A phenylalanine, set in a loop just after a proline and a valine, marks the site that this nanobody covers on flagellar assembly factor FliW from a Candidatus Pacearchaeota archaeon. Every structure and binding effect described here is computed, and none has been measured.

Target sequence, possibly a single domain: MKVIGFNFNKVSIEKKTEDFKEIKVNAPSIDIRDIKQVKSPVFSMKEDVFEVKFTYSVKYLPDIAEVSLAGSMLLVVDQKVSKELAKEWKNKKVPAEQRLFILNIIVRKATLKAIELEDELNLPTHIHIPTIKEIKDQE

Starting nanobody: EVQLVESGGGLVQTGDSLRLSCAASGSNLSNSIMAWFRQAPGKQRELVARVWNPSNIEYADFAKVRFTISRDTAKQTVYLQMSSLRPEDTAVYYCAVFYGLKTYWGQGTQVTVSS

Modelled complex:
Amino acid sequence: MKVIGFNFNKVSIEKKTEDFKEIKVNAPSIDIRDIKQVKSPVFSMKEDVFEVKFTYSVKYLPDIAEVSLAGSMLLVVDQKVSKELAKEWKNKKVPAEQRLFILNIIVRKATLKAIELEDELNLPTHIHIPTIKEIKDQE
Amino acid sequence: EVQLVESGGGLVQTGDSLRLSCAASGSNLSNSIMAWFRQAPGKQRELVARVWNPSNIEYADFAKVRFTISRDTAKQTVYLQMSSLRPEDTAVYYCAVFYGLKTYWGQGTQVTVSS
């Protein structure tokens, strides 16, 4: 199983107030919105390709700001996985192995984009960025 | 709208090398899939190679040894380097792009390999 395309089609951040004394950022909310098979001559006859649509959001409480990302990826699977994925999505479910793979791709790409937006508006990042606590003298 | 223009075809001899180019315009295609196809007289169009990024390249079996696909994202151009050409490589070579769930085609460039 591999990814052969990834695009954002919504990249949004809104700072709803400038006057805040305390701020809490929630863990990101990630949702798989749609899964559908796509066809093209550029795909191998041995490959099944699915478009996976997703959202990724981060809220800054109390009602201080929100990051909203939406996008899609192209997922290449073999025929056994393809049938299972299509079957389970009829009930709006994703088999655990495919769901873990999809979510990790989303997290990797969306975390970077979200941090960029958060920094642009001078918000604390929703993921901890390490701080250098000690500097050693060179010999 | 996406537009594709192939160039670099021509008449060559068996054993020669040839580099095809396809310039894409009309959209930002940095996250597209680009491909080369070929169609010999009386045959169906067949995939030669495709590329998404340098780590995601696929070749047809006949192309794996003798052909190399590459792309220049800044120029929005995909290339096909063909080596050790044979008469059976004679075909119209088409550029294709998969973008926005659609497949776009160029008009093709003729490659003719003589004995």

That phenylalanine is target F43, and the site extends from its loop to strands carrying K2 to N7, E51 and L74. Numbering is sequential along each chain, with no antibody scheme. Each step makes substitutions in the binder and is compared with the baseline, the best design so far.

## Step 1

Binder R50 in CDR2 forms a salt bridge with target E47 and a hydrogen bond to the V42 backbone, near the like-charged K2. Binder N56 grazes target K2 to I4, and L101 in CDR3 rests against V38 and E51. What follows from R to I at position 50, N to F at 56 and L to R at 101?

The design ranks far worse, with no reliable pose. Isoleucine cannot make arginine's polar bonds, but any of the substitutions could be responsible.

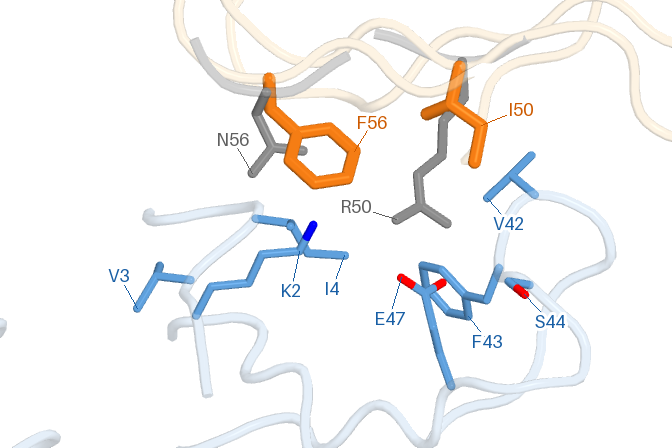
R to I at position 50 and N to F at 56, overlaid on the earlier pose near target K2, V42 and E47, with old side chains gray, new ones orange and target residues blue. These views use one predicted model apiece and draw its polar contacts as dashes; the discussion ignores those that don't recur across predictions.

## Step 2

Binder F98 in CDR3 lies against target S40, V42, F43 and L74. How does F to L at position 98 fare?

The ranking is about level, so the baseline stays. Leucine no longer reaches L74, and binder N31 lets go of target N7, but the remaining loop contacts apparently suffice.

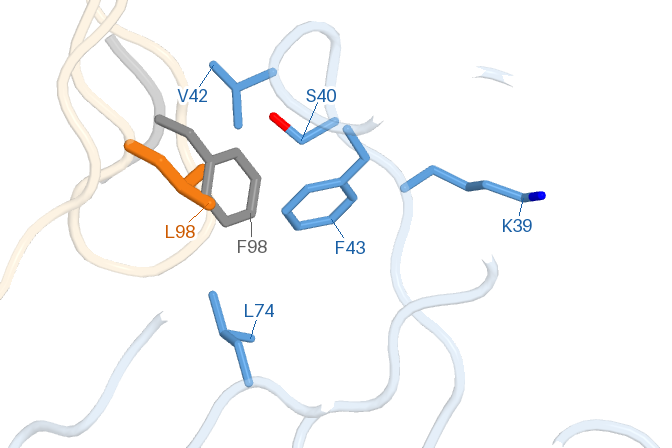
F to L at position 98, with target S40, V42, F43 and L74.

## Step 3

Binder A35 in CDR1 just brushes target V42, while R50 holds E47 and L101 meets V38 and E51. What about A to G at position 35, R to I at 50 and L to I at 101?

A large predicted loss follows, and the complex cannot be placed with confidence. The substitution at 50, shared with step 1, is a suspect, though it is not isolated.

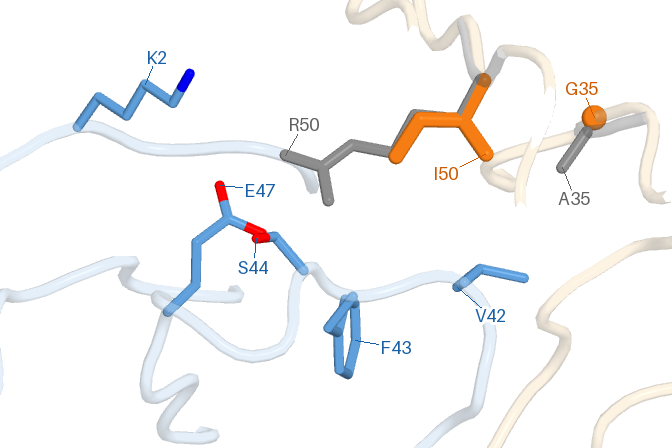
R to I at position 50 and A to G at 35, overlaid on the earlier pose near target V42, F43 and E47.

## Step 4

Binder L101 touches both the nonpolar V38 and the acidic E51 of the target. What does L to S at position 101 do?

It brings a predicted gain and enters the baseline. Serine hydrogen-bonds to E51, and a small hydroxyl probably suits that carboxylate better than a hydrocarbon does. CDR1 also adjusts: binder N31 pairs backbones with target F6, and S32 takes over the bond to target N7.

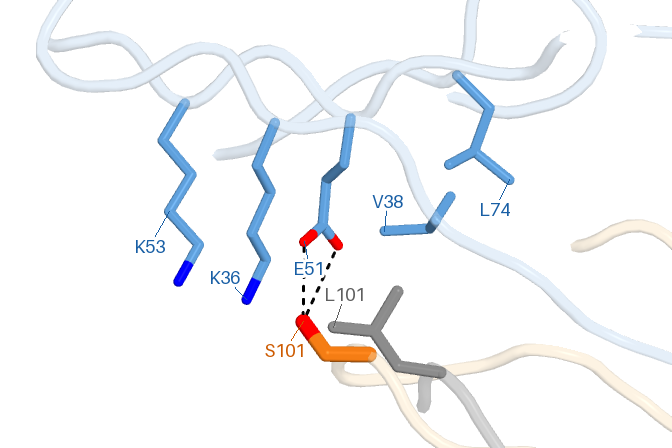
L to S at position 101, with target V38, E51 and K53.

## Step 5

In CDR3, binder A96 skims target V42 and T103 hydrogen-bonds to S40. Where do A to P at position 96 and T to H at 103 lead?

This pair ranks far worse. Proline meets V42 and histidine keeps the S40 bond, but binder A35 and R50 lose their hold on V42. Proline may distort the base of CDR3, or histidine may crowd the target loop.

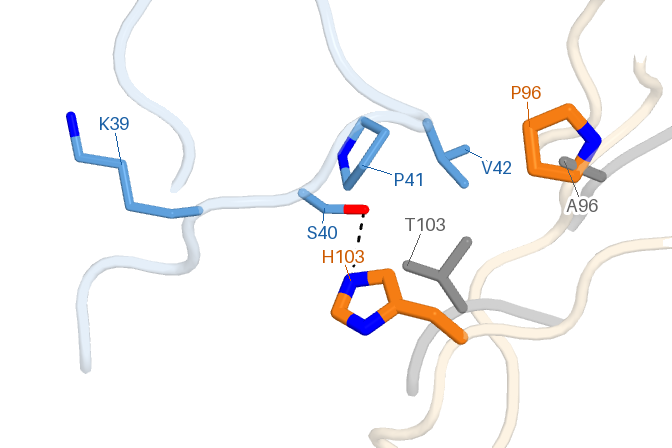
T to H at position 103 and A to P at 96, with target S40, P41 and V42.

## Step 6

Binder F98 now touches target V38, S40, F43 and L74. What does F to L at position 98 do in this setting?

Here it is a predicted loss. Leucine misses V38, and the bond from binder S101 to target E51 disappears. The ring may help support that bond, which the baseline of step 2 lacked.

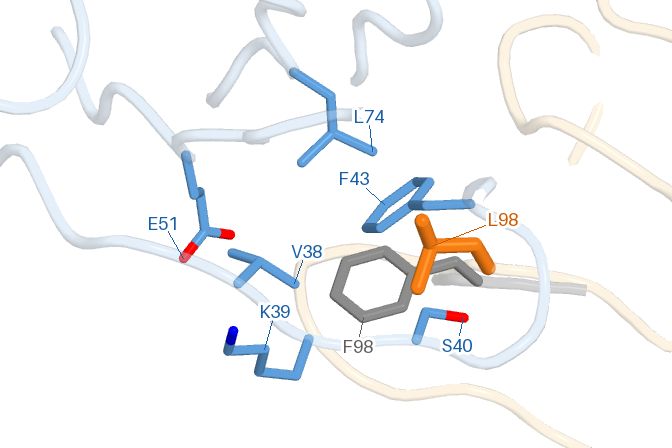
F to L at position 98, with target V38, F43, E51 and L74.

## Step 7

In CDR2, binder W52 covers target V3, I4 and G5, while E58 only grazes S44. How do W to F at position 52 and E to Y at 58 compare?

They rank worse. Phenylalanine keeps the same strand partners and tyrosine adds a hydrogen bond to S44, so the contacts leave the loss unexplained.

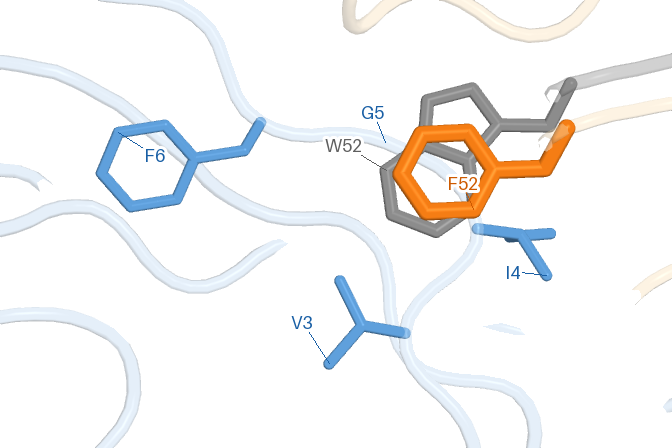
W to F at position 52, with target V3, I4 and G5.

## Step 8

Binder N31 pairs with the backbone of target F6, S32 bonds to N7, and R50 to V42 and E47. What comes of N to H at position 31, S to P at 32 and R to V at 50?

The predicted loss is large, and no dependable pose emerges. Proline and valine remove polar side chains from separate parts of the interface, and either could matter.

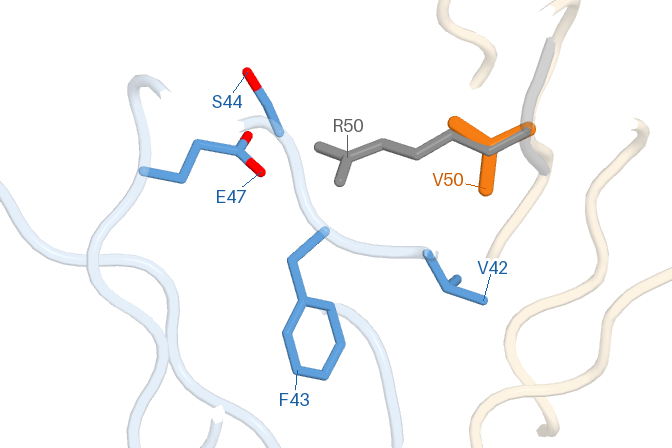
R to V at position 50, overlaid on the earlier pose near target V42, F43 and E47.

## Step 9

Binder I33 in CDR1 sits against target I4 and V42. What is the effect of I to T at position 33?

Threonine ranks worse. It hydrogen-bonds to the I4 backbone and still touches V42, but binder R50 loses its bond to V42. This hydrophobic spot seems to prefer a nonpolar side chain.

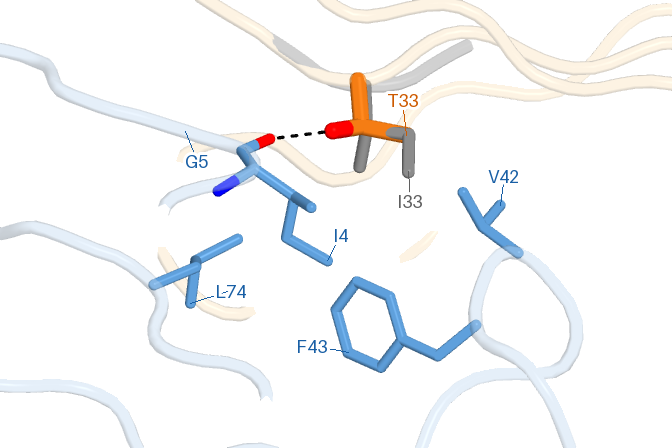
I to T at position 33, with target I4, V42 and F43.

## Step 10

Binder S32 bonds to target N7, R50 to V42 and E47, and S101 to E51. What happens with S to P at position 32, R to K at 50 and S to H at 101?

Together they give a large predicted loss. Histidine retains the E51 bond, but proline makes no lasting contact, and lysine holds V42 without bridging to E47. Binder N31 also loses its backbone pairing with target F6, so the cost may be shared.

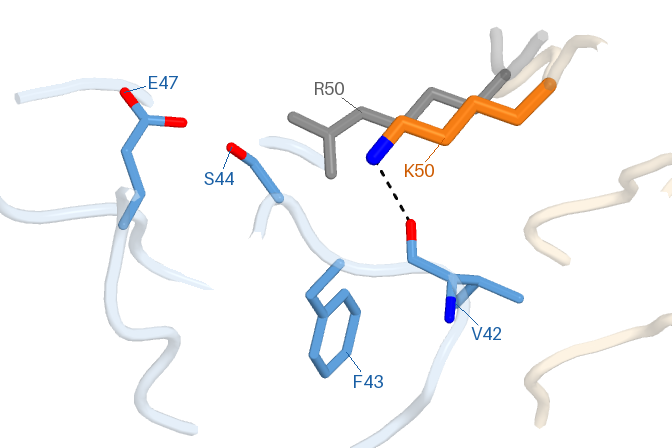
R to K at position 50, with target V42, F43 and E47.

## Step 11

Binder T103 offers a hydrogen bond to target S40. How does T to I at position 103 rank?

It ranks worse. Isoleucine leans on target P41 and V42 but gives up the bond, and binder I33 and A35 lose touch with V42. The extra bulk may nudge the loop away from them.

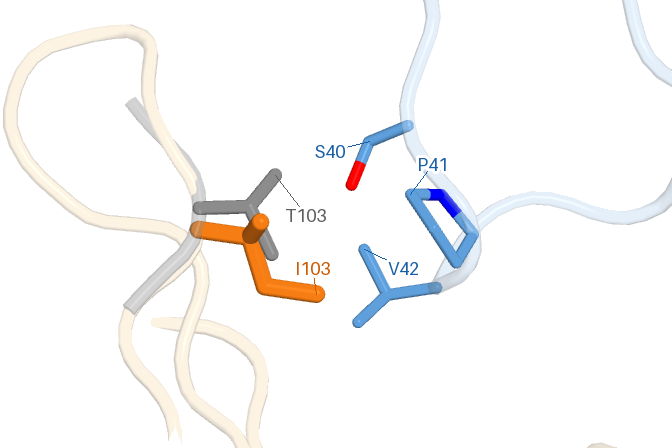
T to I at position 103, with target S40, P41 and V42.

## Step 12

Binder I33 contacts target I4 and V42, and N56 lies at the fringe of K2 to I4. What results from I to V at position 33 and N to D at 56?

The prediction hardly moves, and neither is kept. Aspartate gains a salt bridge to target K2, while valine loses I4 and binder R50 loses its V42 bond. These effects may cancel.

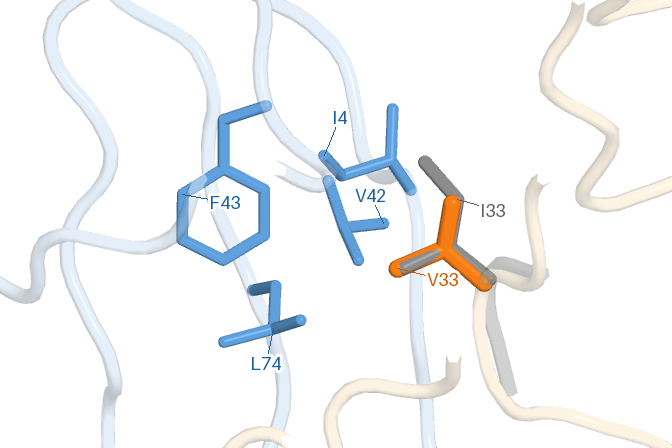
I to V at position 33, with target I4, V42 and F43.

## Step 13

Binder R50 bonds to target V42 and E47, A96 brushes V42, and T103 bonds to S40. What of R to K at position 50, A to L at 96 and T to F at 103?

The combination ranks far worse. Lysine keeps both bonds, and the two larger side chains press against V42, with phenylalanine forming no bond to S40. Binder I33 and A35 again lose V42, which suggests crowding.

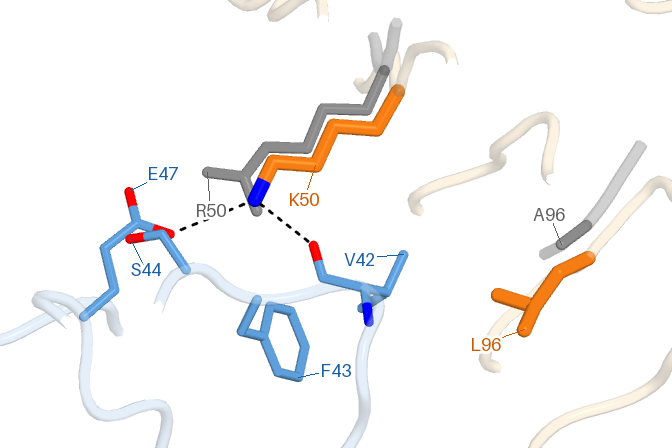
R to K at position 50 and A to L at 96, with target V42, F43 and E47.

## Step 14

Binder W52 spans target V3 to G5, and F98 meets V38, S40, F43 and L74. How do W to L at position 52 and F to Y at 98 turn out?

The pair ranks better and becomes the baseline. Leucine touches only I4, while tyrosine keeps all of phenylalanine's partners. The contacts do not explain the gain, and neither substitution can be credited alone.

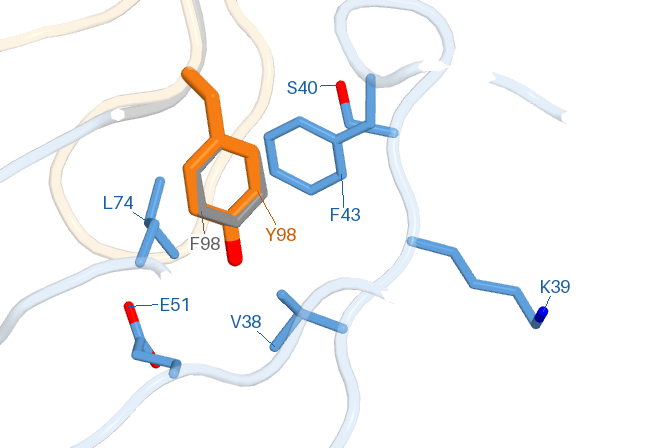
F to Y at position 98, with target V38, F43, E51 and L74.

## Step 15

Binder Y99 in CDR3 rests against target N7. What does Y to F at position 99 change?

The ranking is essentially unchanged, and tyrosine stays. Phenylalanine makes the same contact, so the hydroxyl appears dispensable.

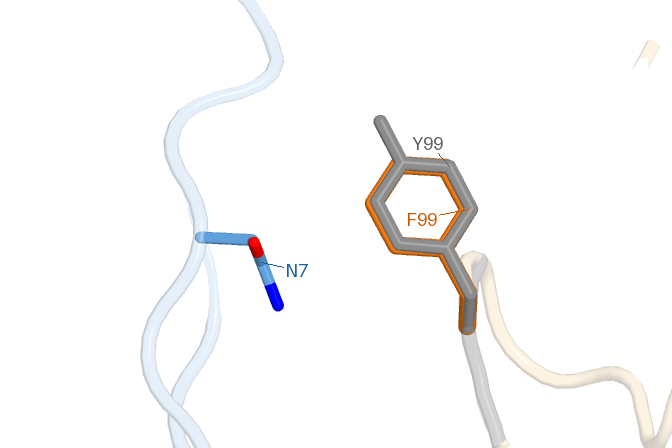
Y to F at position 99, with target N7.

## Step 16

Binder I33 now meets target I4, V42 and F43, L52 touches I4, and E58 skims S44. What follows I to V at position 33, L to Y at 52 and E to R at 58?

The result is a predicted gain, and all three are carried forward. Valine keeps its partners, tyrosine covers I4 and G5, and arginine lies along target M45 and forms a salt bridge with E47. Binder Y98 also gains a hydrogen bond to target E51. Reversing the charge near E47 plausibly helps, though it is not tested alone.

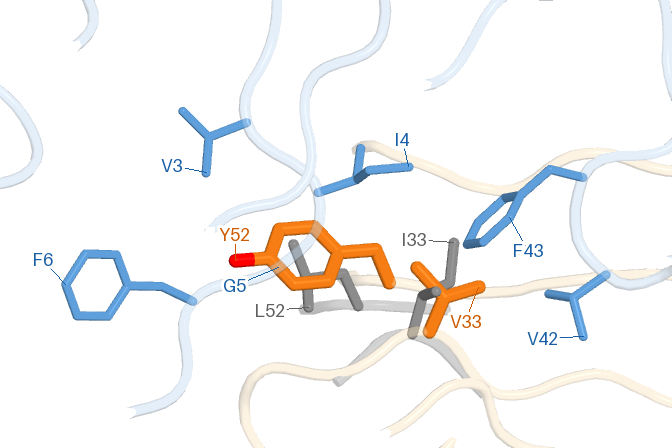
I to V at position 33 and L to Y at 52, with target I4, G5, V42 and F43.

## Step 17

Binder S101 hydrogen-bonds to target E51. What does S to R at position 101 bring?

A predicted loss results. Arginine forms a salt bridge with E51 but also approaches target K53, where repulsion may offset it. Binder V33 slips off target F43 as well.

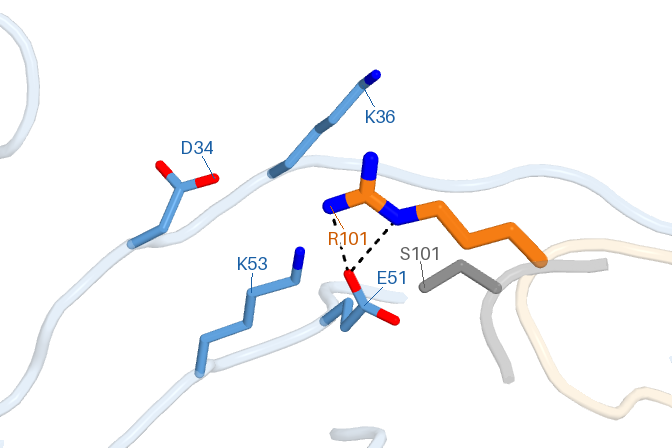
S to R at position 101, with target K36, E51 and K53.

## Step 18

Binder Y98 lies among target V38, S40, F43 and L74 and hydrogen-bonds to E51. How does Y to H at position 98 fare?

Histidine ranks far worse. It bonds to S40 and touches F43 but loses V38, E51 and L74, and CDR1 loses its bonds to target N7. The smaller, more polar ring probably fills this largely hydrophobic patch poorly.

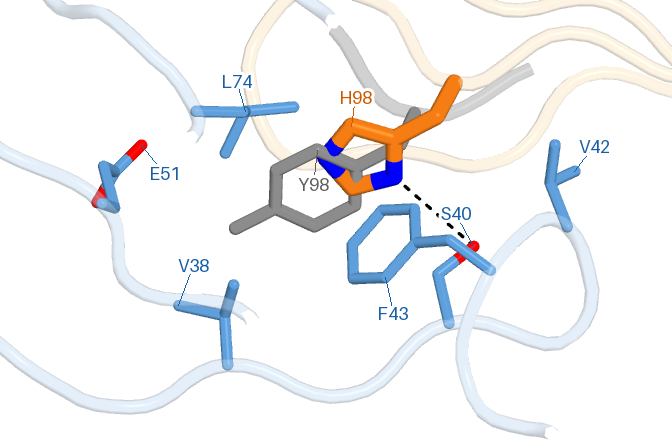
Y to H at position 98, with target V38, S40, F43, E51 and L74.

## What this target wants

The best design comes from step 16 and ranks far better than the start, with a confidently predicted interface. It differs from the start at V33, Y52, R58, Y98 and S101.

Final nanobody: EVQLVESGGGLVQTGDSLRLSCAASGSNLSNSVMAWFRQAPGKQRELVARVYNPSNIRYADFAKVRFTISRDTAKQTVYLQMSSLRPEDTAVYYCAVYYGSKTYWGQGTQVTVSS

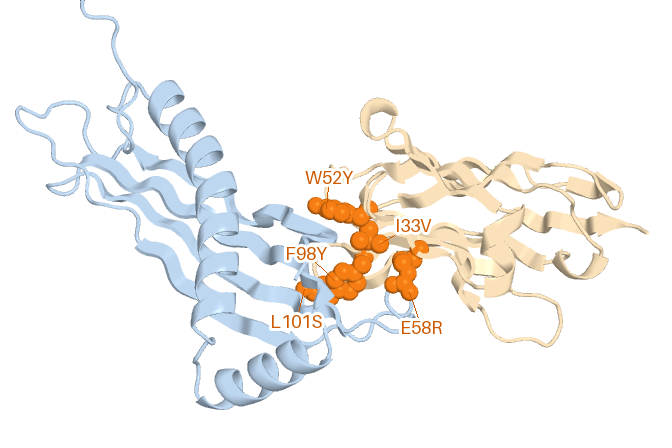
The whole final complex, with the target pale blue, the binder pale orange and side chains that differ from the start as orange spheres.

The predictions favor a nonpolar center: a large aromatic at binder position 98, ideally able to reach target E51 as tyrosine does, and valine or isoleucine at 33, against target I4, V42 and F43. Framework F37 and W105 cradle target P41, while binder Y52 covers target I4 and G5, though the best side chain at 52 remains unsettled.

Around that center, they favor small hydroxyl side chains at 101 and 103, facing target E51 and S40, and CDR1 hydrogen bonds from 31 and 32 to target F6 and N7. The best design has arginines at 50 and 58, both paired with target E47. Every variant replacing binder R50 ranks far worse, although each carries other substitutions.

The predictions argue against threonine at 33, histidine at 98, arginine at 101 beside target K53, and added bulk at 103. Proline at 32 and larger residues at 96 also look risky, but appear only in combinations.